Target, a lipoprotein: MRPAVLFPVGLALAGLASCGPQGAPEAAAADEEFAPVYKGTETRLLDEDLVEFLIEMEGARGIPDVEAYARCAAAQYTLIRGYGFARHLRTNVAERGGVWRGDAIYTISAALPRGLQTIDAEVTVRDCREQGIPTI

Starting nanobody, numbered sequentially: EVQLVESGGGLVQPGGSLTLSCAASGFTFSSNYMAWYRQAPGKKRELVAGIYPDGSTRYMDSVKGRFTISRDNAKNSVYLQMNSLRAEDTAVYYCATLDISSRTAELVWGQGTLVTVSS

A model of the two together, with the target as the first chain:
Amino acid sequence: MRPAVLFPVGLALAGLASCGPQGAPEAAAADEEFAPVYKGTETRLLDEDLVEFLIEMEGARGIPDVEAYARCAAAQYTLIRGYGFARHLRTNVAERGGVWRGDAIYTISAALPRGLQTIDAEVTVRDCREQGIPTI
Amino acid sequence: EVQLVESGGGLVQPGGSLTLSCAASGFTFSSNYMAWYRQAPGKKRELVAGIYPDGSTRYMDSVKGRFTISRDNAKNSVYLQMNSLRAEDTAVYYCATLDISSRTAELVWGQGTLVTVSS
């Protein structure tokens, strides 16, 4: 049911509801075609608790897919080091020729850090497994 | 190019206080993680305190409650207020940040400032 269509006069002003109805609404088929290729992760220890994850993938839909791959590596690494939490500092993303590269930096810790960029490593690894994103 | 200049080190008695300063240039200061490290004779360099872009902080256990890291984004400066100093705090103190101007990040340091806690 498309409530937004209940107003066919939905204005010459191109209504504020969901973006224009133009285009390829067959997103369902496109979603089934998401087939990323995770090409690997390199871990660089910048300091004892400050870690850089270099990831490479093909088939990313955008920056969030690259960030998710890096987050999964960071979460698993955190557990390997015997810690429970990580805090994201930044992720630089570049794409060339269909290959996406992420350069992500995290701090890791035993206690829950303050701030919105914090991840629980056990929860995150579980989420990664459910989404089919490899860890390290 | 990232430049970090530490100042404020010196000789201080046990129980005393000292404020370290670090002037930074060559990067967008307000968006960078900043840190203080120290290296005592015969020991490896270790994190003392860090401060995130949003102002939240982290500390090594032995300095919690005694040291306070802060930043002033308008002055591109980071500070370390050190109170209740102990002989074990004697070290060269380094200001540090991440240099991301190349393809991979590097942790970079200033030249350091010596803090000596001695009676």

All structures and outcomes here come from computer prediction, and none is a laboratory measurement.

## Candidate 1: L107M

What happens when L107M puts methionine in the binder's CDR3 loop?

Prediction: The change is predicted to impair binding. Leu107 rests against the target's Asp47 and Leu50, whereas the methionine variant cannot be placed reliably. A branched leucine may fit there better than a longer, more flexible chain. Leu107 stays.

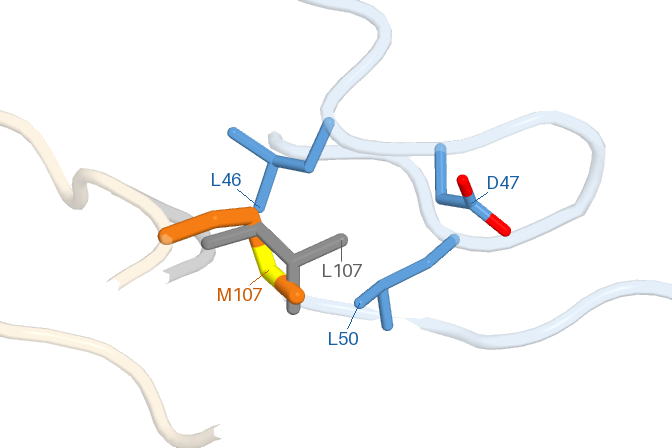
L107M, with the old side chain in gray, the new one in orange, and target Leu46, Asp47 and Leu50 in blue. Only one of the repeated predictions is pictured each time, with dashes for its possible hydrogen bonds; the text follows the consensus of the predictions, so the two can differ.

## Candidate 2: Y52H

How does Y52H, a smaller ring in CDR2, fare?

Prediction: Predicted affinity decreases sharply. The binder's Tyr52 lies against target Arg87 and Leu89 and hydrogen-bonds to Thr107. Histidine yields no dependable pose, perhaps because it cannot both cover that surface and reach Thr107.

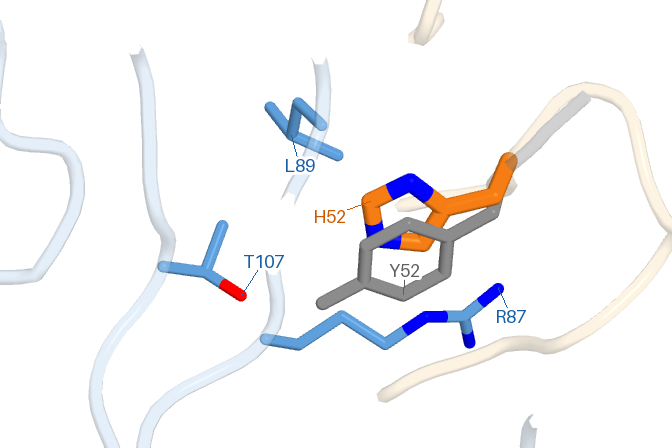
Y52H overlaid on the earlier pose, with target Arg87, Leu89 and Thr107.

## Candidate 3: R58H

What does histidine do further along CDR2, as R58H?

Prediction: It underperforms badly in silico. The binder's Arg58 forms a salt bridge with target Asp49 and touches Thr107. Histidine, shorter and mostly neutral, probably cannot do the same, and the binder's placement becomes uncertain. The starting sequence remains the best design so far.

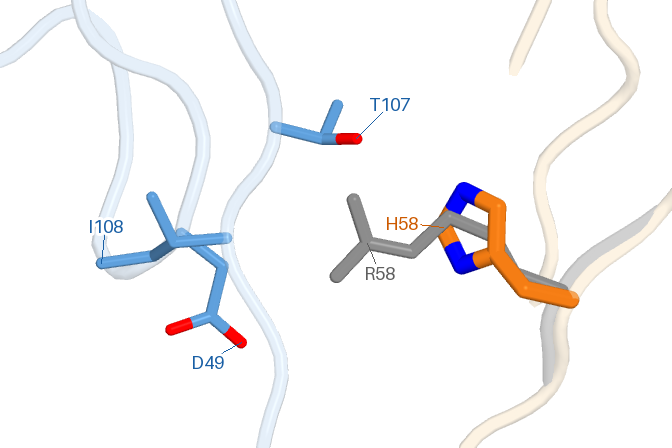
R58H superimposed on the earlier pose, beside target Asp49, Thr107 and Ile108.

## Candidate 4: I100Y

What if I100Y brings an aromatic ring into CDR3?

Prediction: The modelled interaction gets much stronger. Like isoleucine, Tyr100 contacts target Arg90, but a flat ring may suit arginine's planar, positively charged end better. Elsewhere, binder Thr104 gains a hydrogen bond to target Arg44, while binder Leu98 loses contact with target Ile105. I100Y is carried forward as the best design so far.

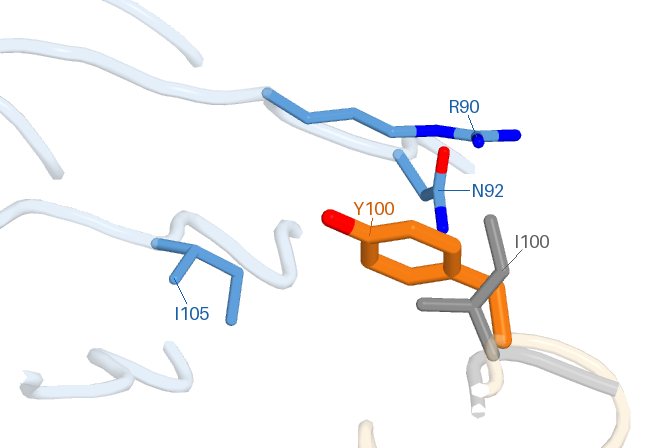
I100Y with target Arg90, Asn92 and Ile105.

## Candidate 5: Y52W

How does this design respond to Y52W, a larger ring in CDR2?

Prediction: The change is predicted to impair binding severely. Binder Tyr52 now sits against target Arg87, Leu89 and Thr107, still hydrogen-bonding to the last. Tryptophan, like histidine, leaves the complex poorly defined, suggesting that tyrosine's shape and hydroxyl matter more than aromatic character alone.

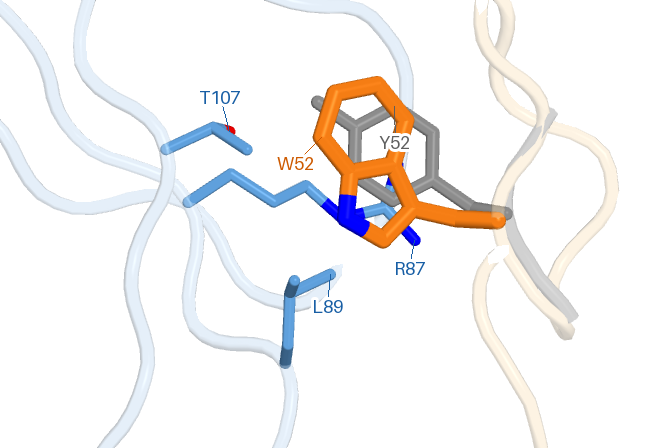
Y52W laid onto the earlier pose, near target Arg87, Leu89 and Thr107.

## Candidate 6: D54Q

What follows when D54Q swaps a CDR2 acid for a longer amide?

Prediction: There is a large decrease in predicted affinity. Binder Asp54 makes a salt bridge with target Arg87. Neutral glutamine cannot supply that charge pairing, which may be why no reliable pose emerges.

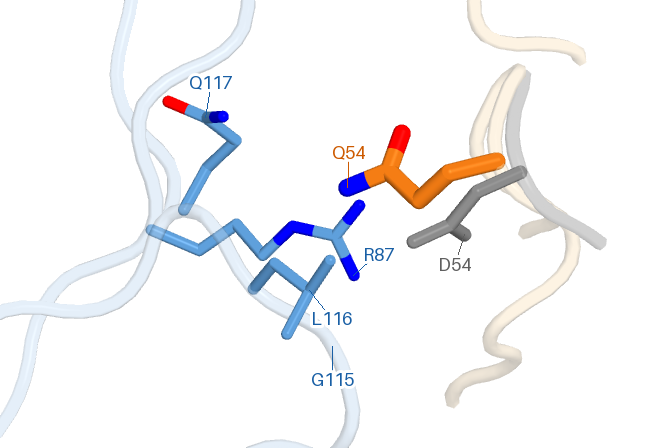
D54Q overlaid on the earlier pose, with target Arg87, Gly115, Leu116 and Gln117.

## Candidate 7: Y33D

And if Y33D replaces a CDR1 ring with an acid?

Prediction: The modelled interaction gets far weaker. Binder Tyr33 covers target Leu89, while the variant has no trustworthy placement. A small, charged aspartate is probably a poor partner for that hydrophobic side chain.

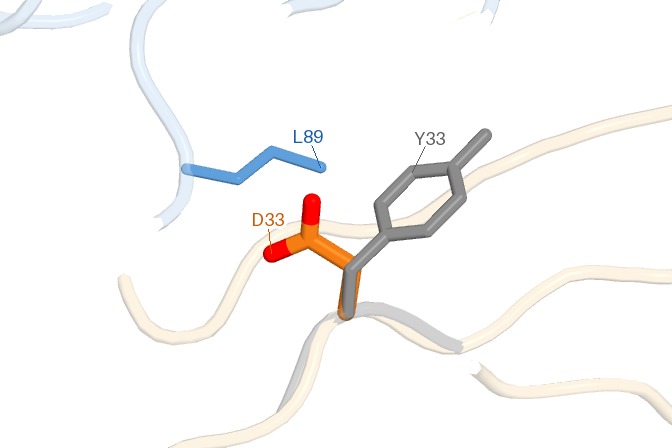
Y33D placed on the earlier pose, next to target Leu89.

## Candidate 8: R58W

How does tryptophan compare with arginine in CDR2, as R58W?

Prediction: It underperforms in silico. In the best design so far, binder Arg58 leans on target Thr107, without the earlier salt bridge. Tryptophan finds no lasting contact, perhaps being too rigid to follow arginine's path. Binder Leu107 picks up target Asp47, but binder Ser56 loses its packing against target Arg114.

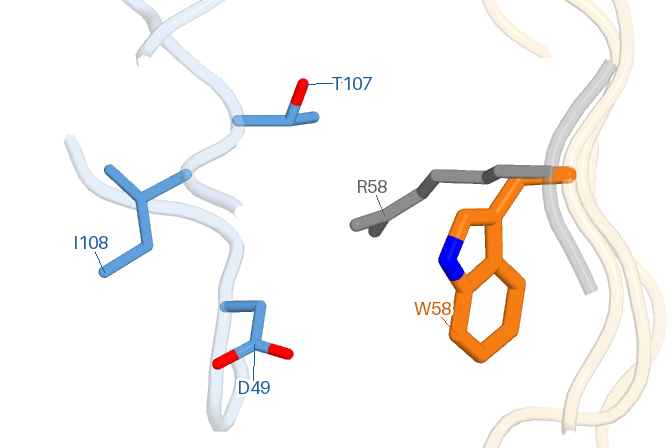
R58W with target Asp49, Thr107 and Ile108.

## Candidate 9: L98K

What does L98K, a positive charge early in CDR3, do?

Prediction: Predicted affinity decreases steeply. Binder Leu98 touches target Leu50, and with lysine the arrangement of the complex is uncertain. A likely cause is the cost of burying a charge against hydrophobic surface.

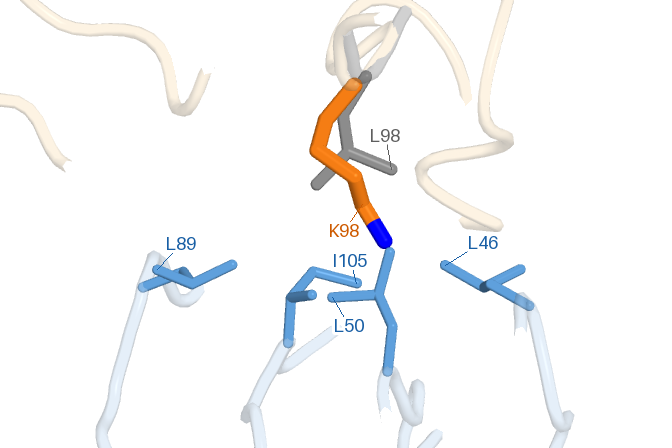
L98K superimposed on the earlier pose, among target Leu46, Leu50, Leu89 and Ile105.

## Candidate 10: A105Y

What comes of enlarging a CDR3 side chain with A105Y?

Prediction: This candidate underperforms by a wide margin in silico. Binder Ala105 makes backbone hydrogen bonds to target Arg44 and Glu52 and nestles against Ile105. Tyrosine gives no convincing pose; its bulk may prevent the close approach those bonds require.

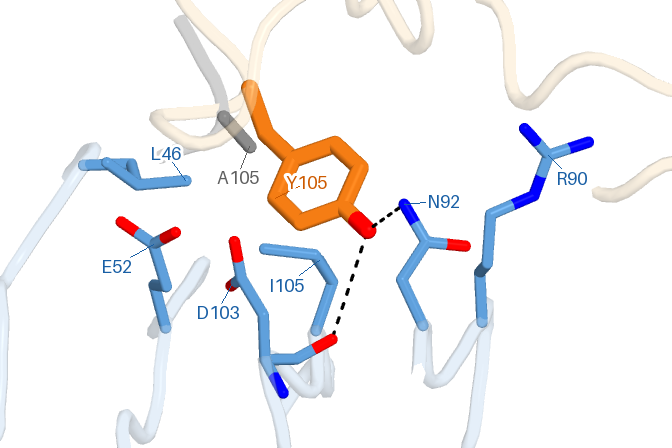
A105Y amid target Leu46, Glu52, Arg90, Asn92, Asp103 and Ile105.

## Candidate 11: Y100F

What happens when Y100F removes a hydroxyl from CDR3?

Prediction: Predicted affinity is essentially unchanged. Phenylalanine keeps tyrosine's contact with target Arg90 and adds Ile105. This suggests that the ring, rather than the hydroxyl, accounts for the advantage over isoleucine. Tyr100 is retained.

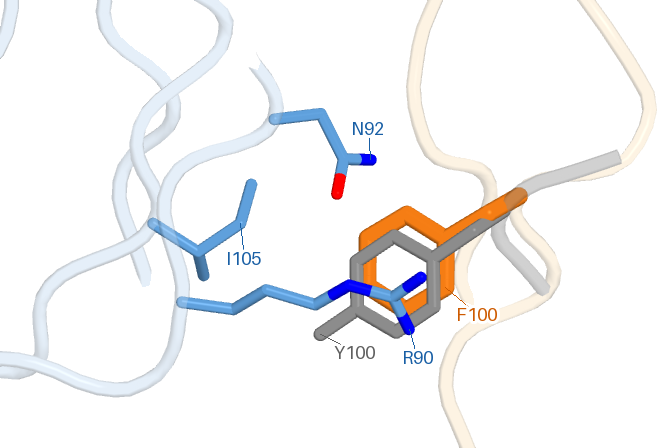
Y100F beside target Arg90, Asn92 and Ile105.

## Candidate 12: S56F

How does S56F, exchanging a small polar CDR2 residue for a ring, turn out?

Prediction: The modelled interaction holds about level. Binder Ser56 hydrogen-bonds to target Arg87 and touches Arg114. Phenylalanine gives up the bond but lies against Arg87, Pro113 and Arg114, so extra packing may offset the loss. Ser56 stays.

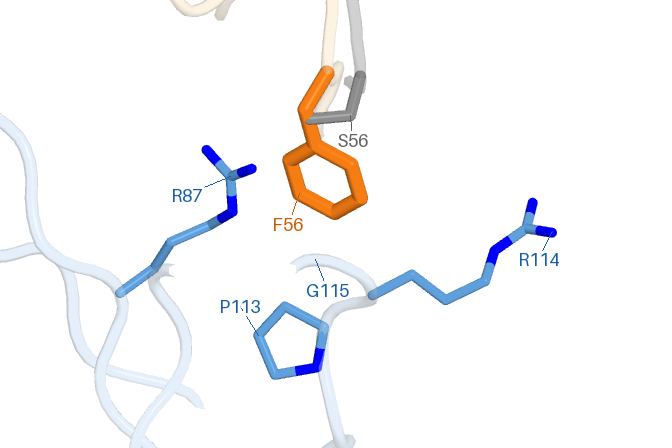
S56F with target Arg87, Pro113, Arg114 and Gly115.

## Candidate 13: R58H

What does R58H do in CDR2 now that the binder carries Tyr100?

Prediction: It is predicted to impair binding. Histidine loses arginine's contact with target Thr107 and finds no stable replacement. Binder Tyr52 and Ser56 also lose packing against target Thr107 and Arg114, respectively. New contacts from binder Leu98 to target Ile105 and binder Leu107 to target Asp47 apparently do not compensate.

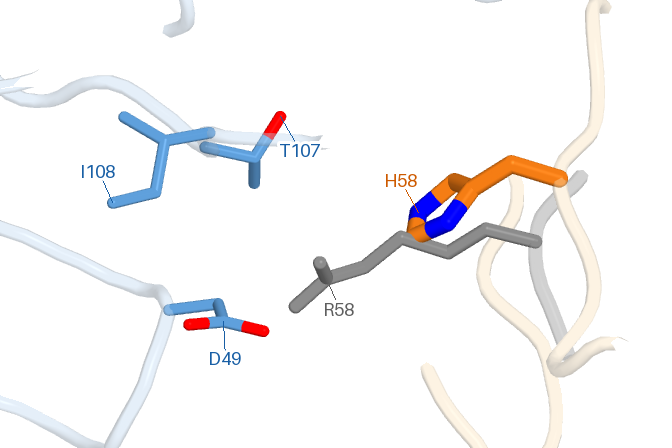
R58H near target Asp49, Thr107 and Ile108.

## Candidate 14: R58Y

What about tyrosine at the same position, R58Y?

Prediction: The modelled interaction gets weaker. Tyrosine drops the Thr107 contact and does not engage the target consistently, although binder Leu98 and Leu107 again gain target Ile105 and Asp47. With every ring tried here falling short, arginine's length, flexibility or charge seems important. Arg58 remains.

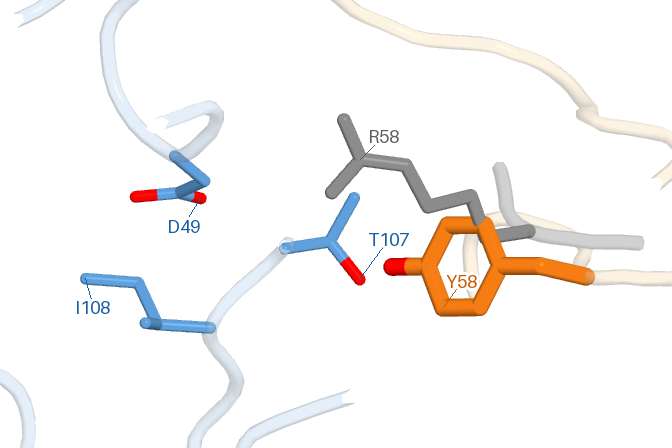
R58Y alongside target Asp49, Thr107 and Ile108.

## Candidate 15: T104I

What if T104I makes a CDR3 residue more hydrophobic?

Prediction: It performs about the same in silico. Isoleucine preserves threonine's packing against target Arg44 and Leu54 but loses the hydrogen bond to Arg44. Binder Leu98 and Tyr100 both gain contact with target Ile105, possibly balancing that loss. Thr104 is kept.

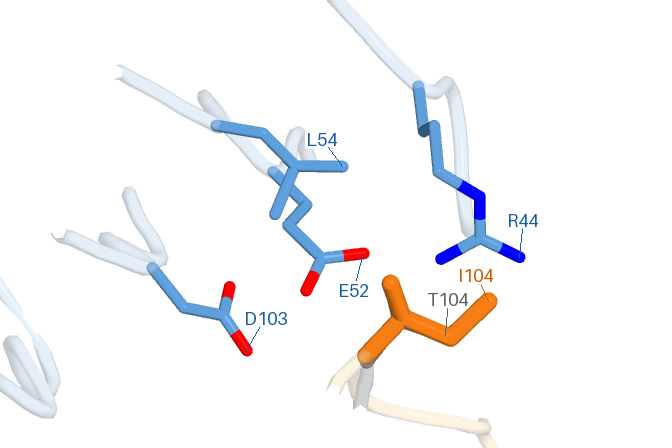
T104I with target Arg44, Glu52, Leu54 and Asp103.

## Candidate 16: L98V

How does L98V, a shorter side chain in CDR3, fare?

Prediction: It is predicted to improve binding. Valine maintains leucine's contact with target Leu50, while binder Tyr100 gains target Ile105 and binder Leu107 gains target Leu46. Unlike lysine, valine keeps the site hydrophobic, and its smaller size may let its neighbours settle against the target. L98V is carried forward.

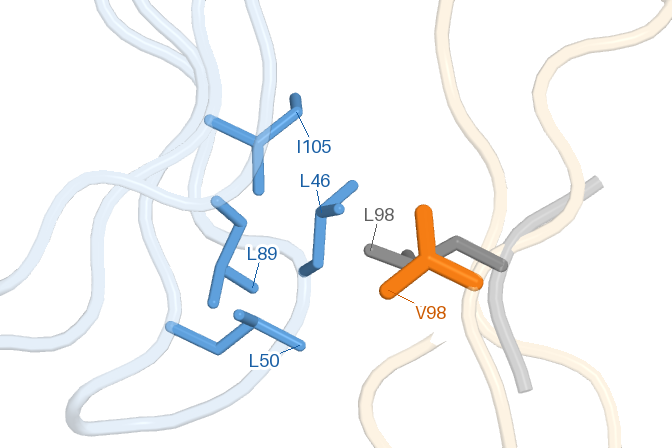
L98V among target Leu46, Leu50, Leu89 and Ile105.

## What the predictions favor

The best design overall combines I100Y/L98V. It far outperforms the starting nanobody in silico, although its interface is predicted with only moderate confidence.

Final design: EVQLVESGGGLVQPGGSLTLSCAASGFTFSSNYMAWYRQAPGKKRELVAGIYPDGSTRYMDSVKGRFTISRDNAKNSVYLQMNSLRAEDTAVYYCATVDYSSRTAELVWGQGTLVTVSS

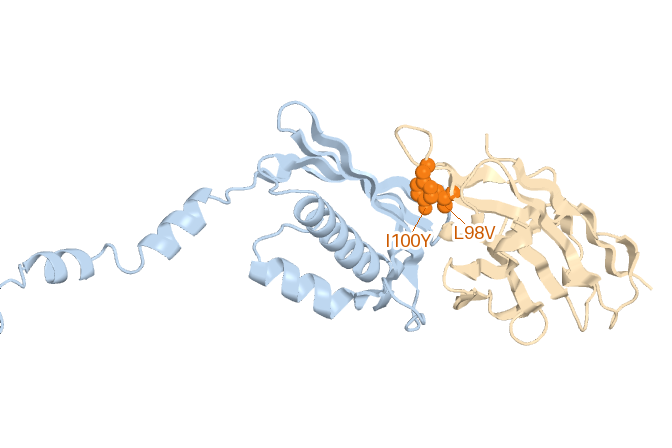
The final complex, with the target in pale blue, the binder in pale orange and the changed side chains as orange spheres.

In the binder's CDR3, the predictions favor an aromatic ring at 100 against target Arg90 and Ile105, and a compact hydrophobic residue at 98 against target Leu50. They prefer leucine to methionine at 107, and a small alanine at 105, whose backbone bonds to target Arg44 and Glu52.

In CDR1 and CDR2, they favor keeping Tyr33 over target Leu89, Tyr52 bonded to target Thr107, and the acidic Asp54 paired with target Arg87. Binder Arg58 touches target Thr107 and, in the final design, forms a salt bridge with Asp49. The binder's framework Tyr37 hydrogen-bonds to target Asp47, but no candidate tests its importance.

Binder positions 56 and 104 look more tolerant, accepting phenylalanine and isoleucine, respectively, with no clear predicted gain. The predictions argue against lysine at 98, aspartate at 33, bulk at 105, removing the charge at 54, histidine or tryptophan at 52, and rings at 58.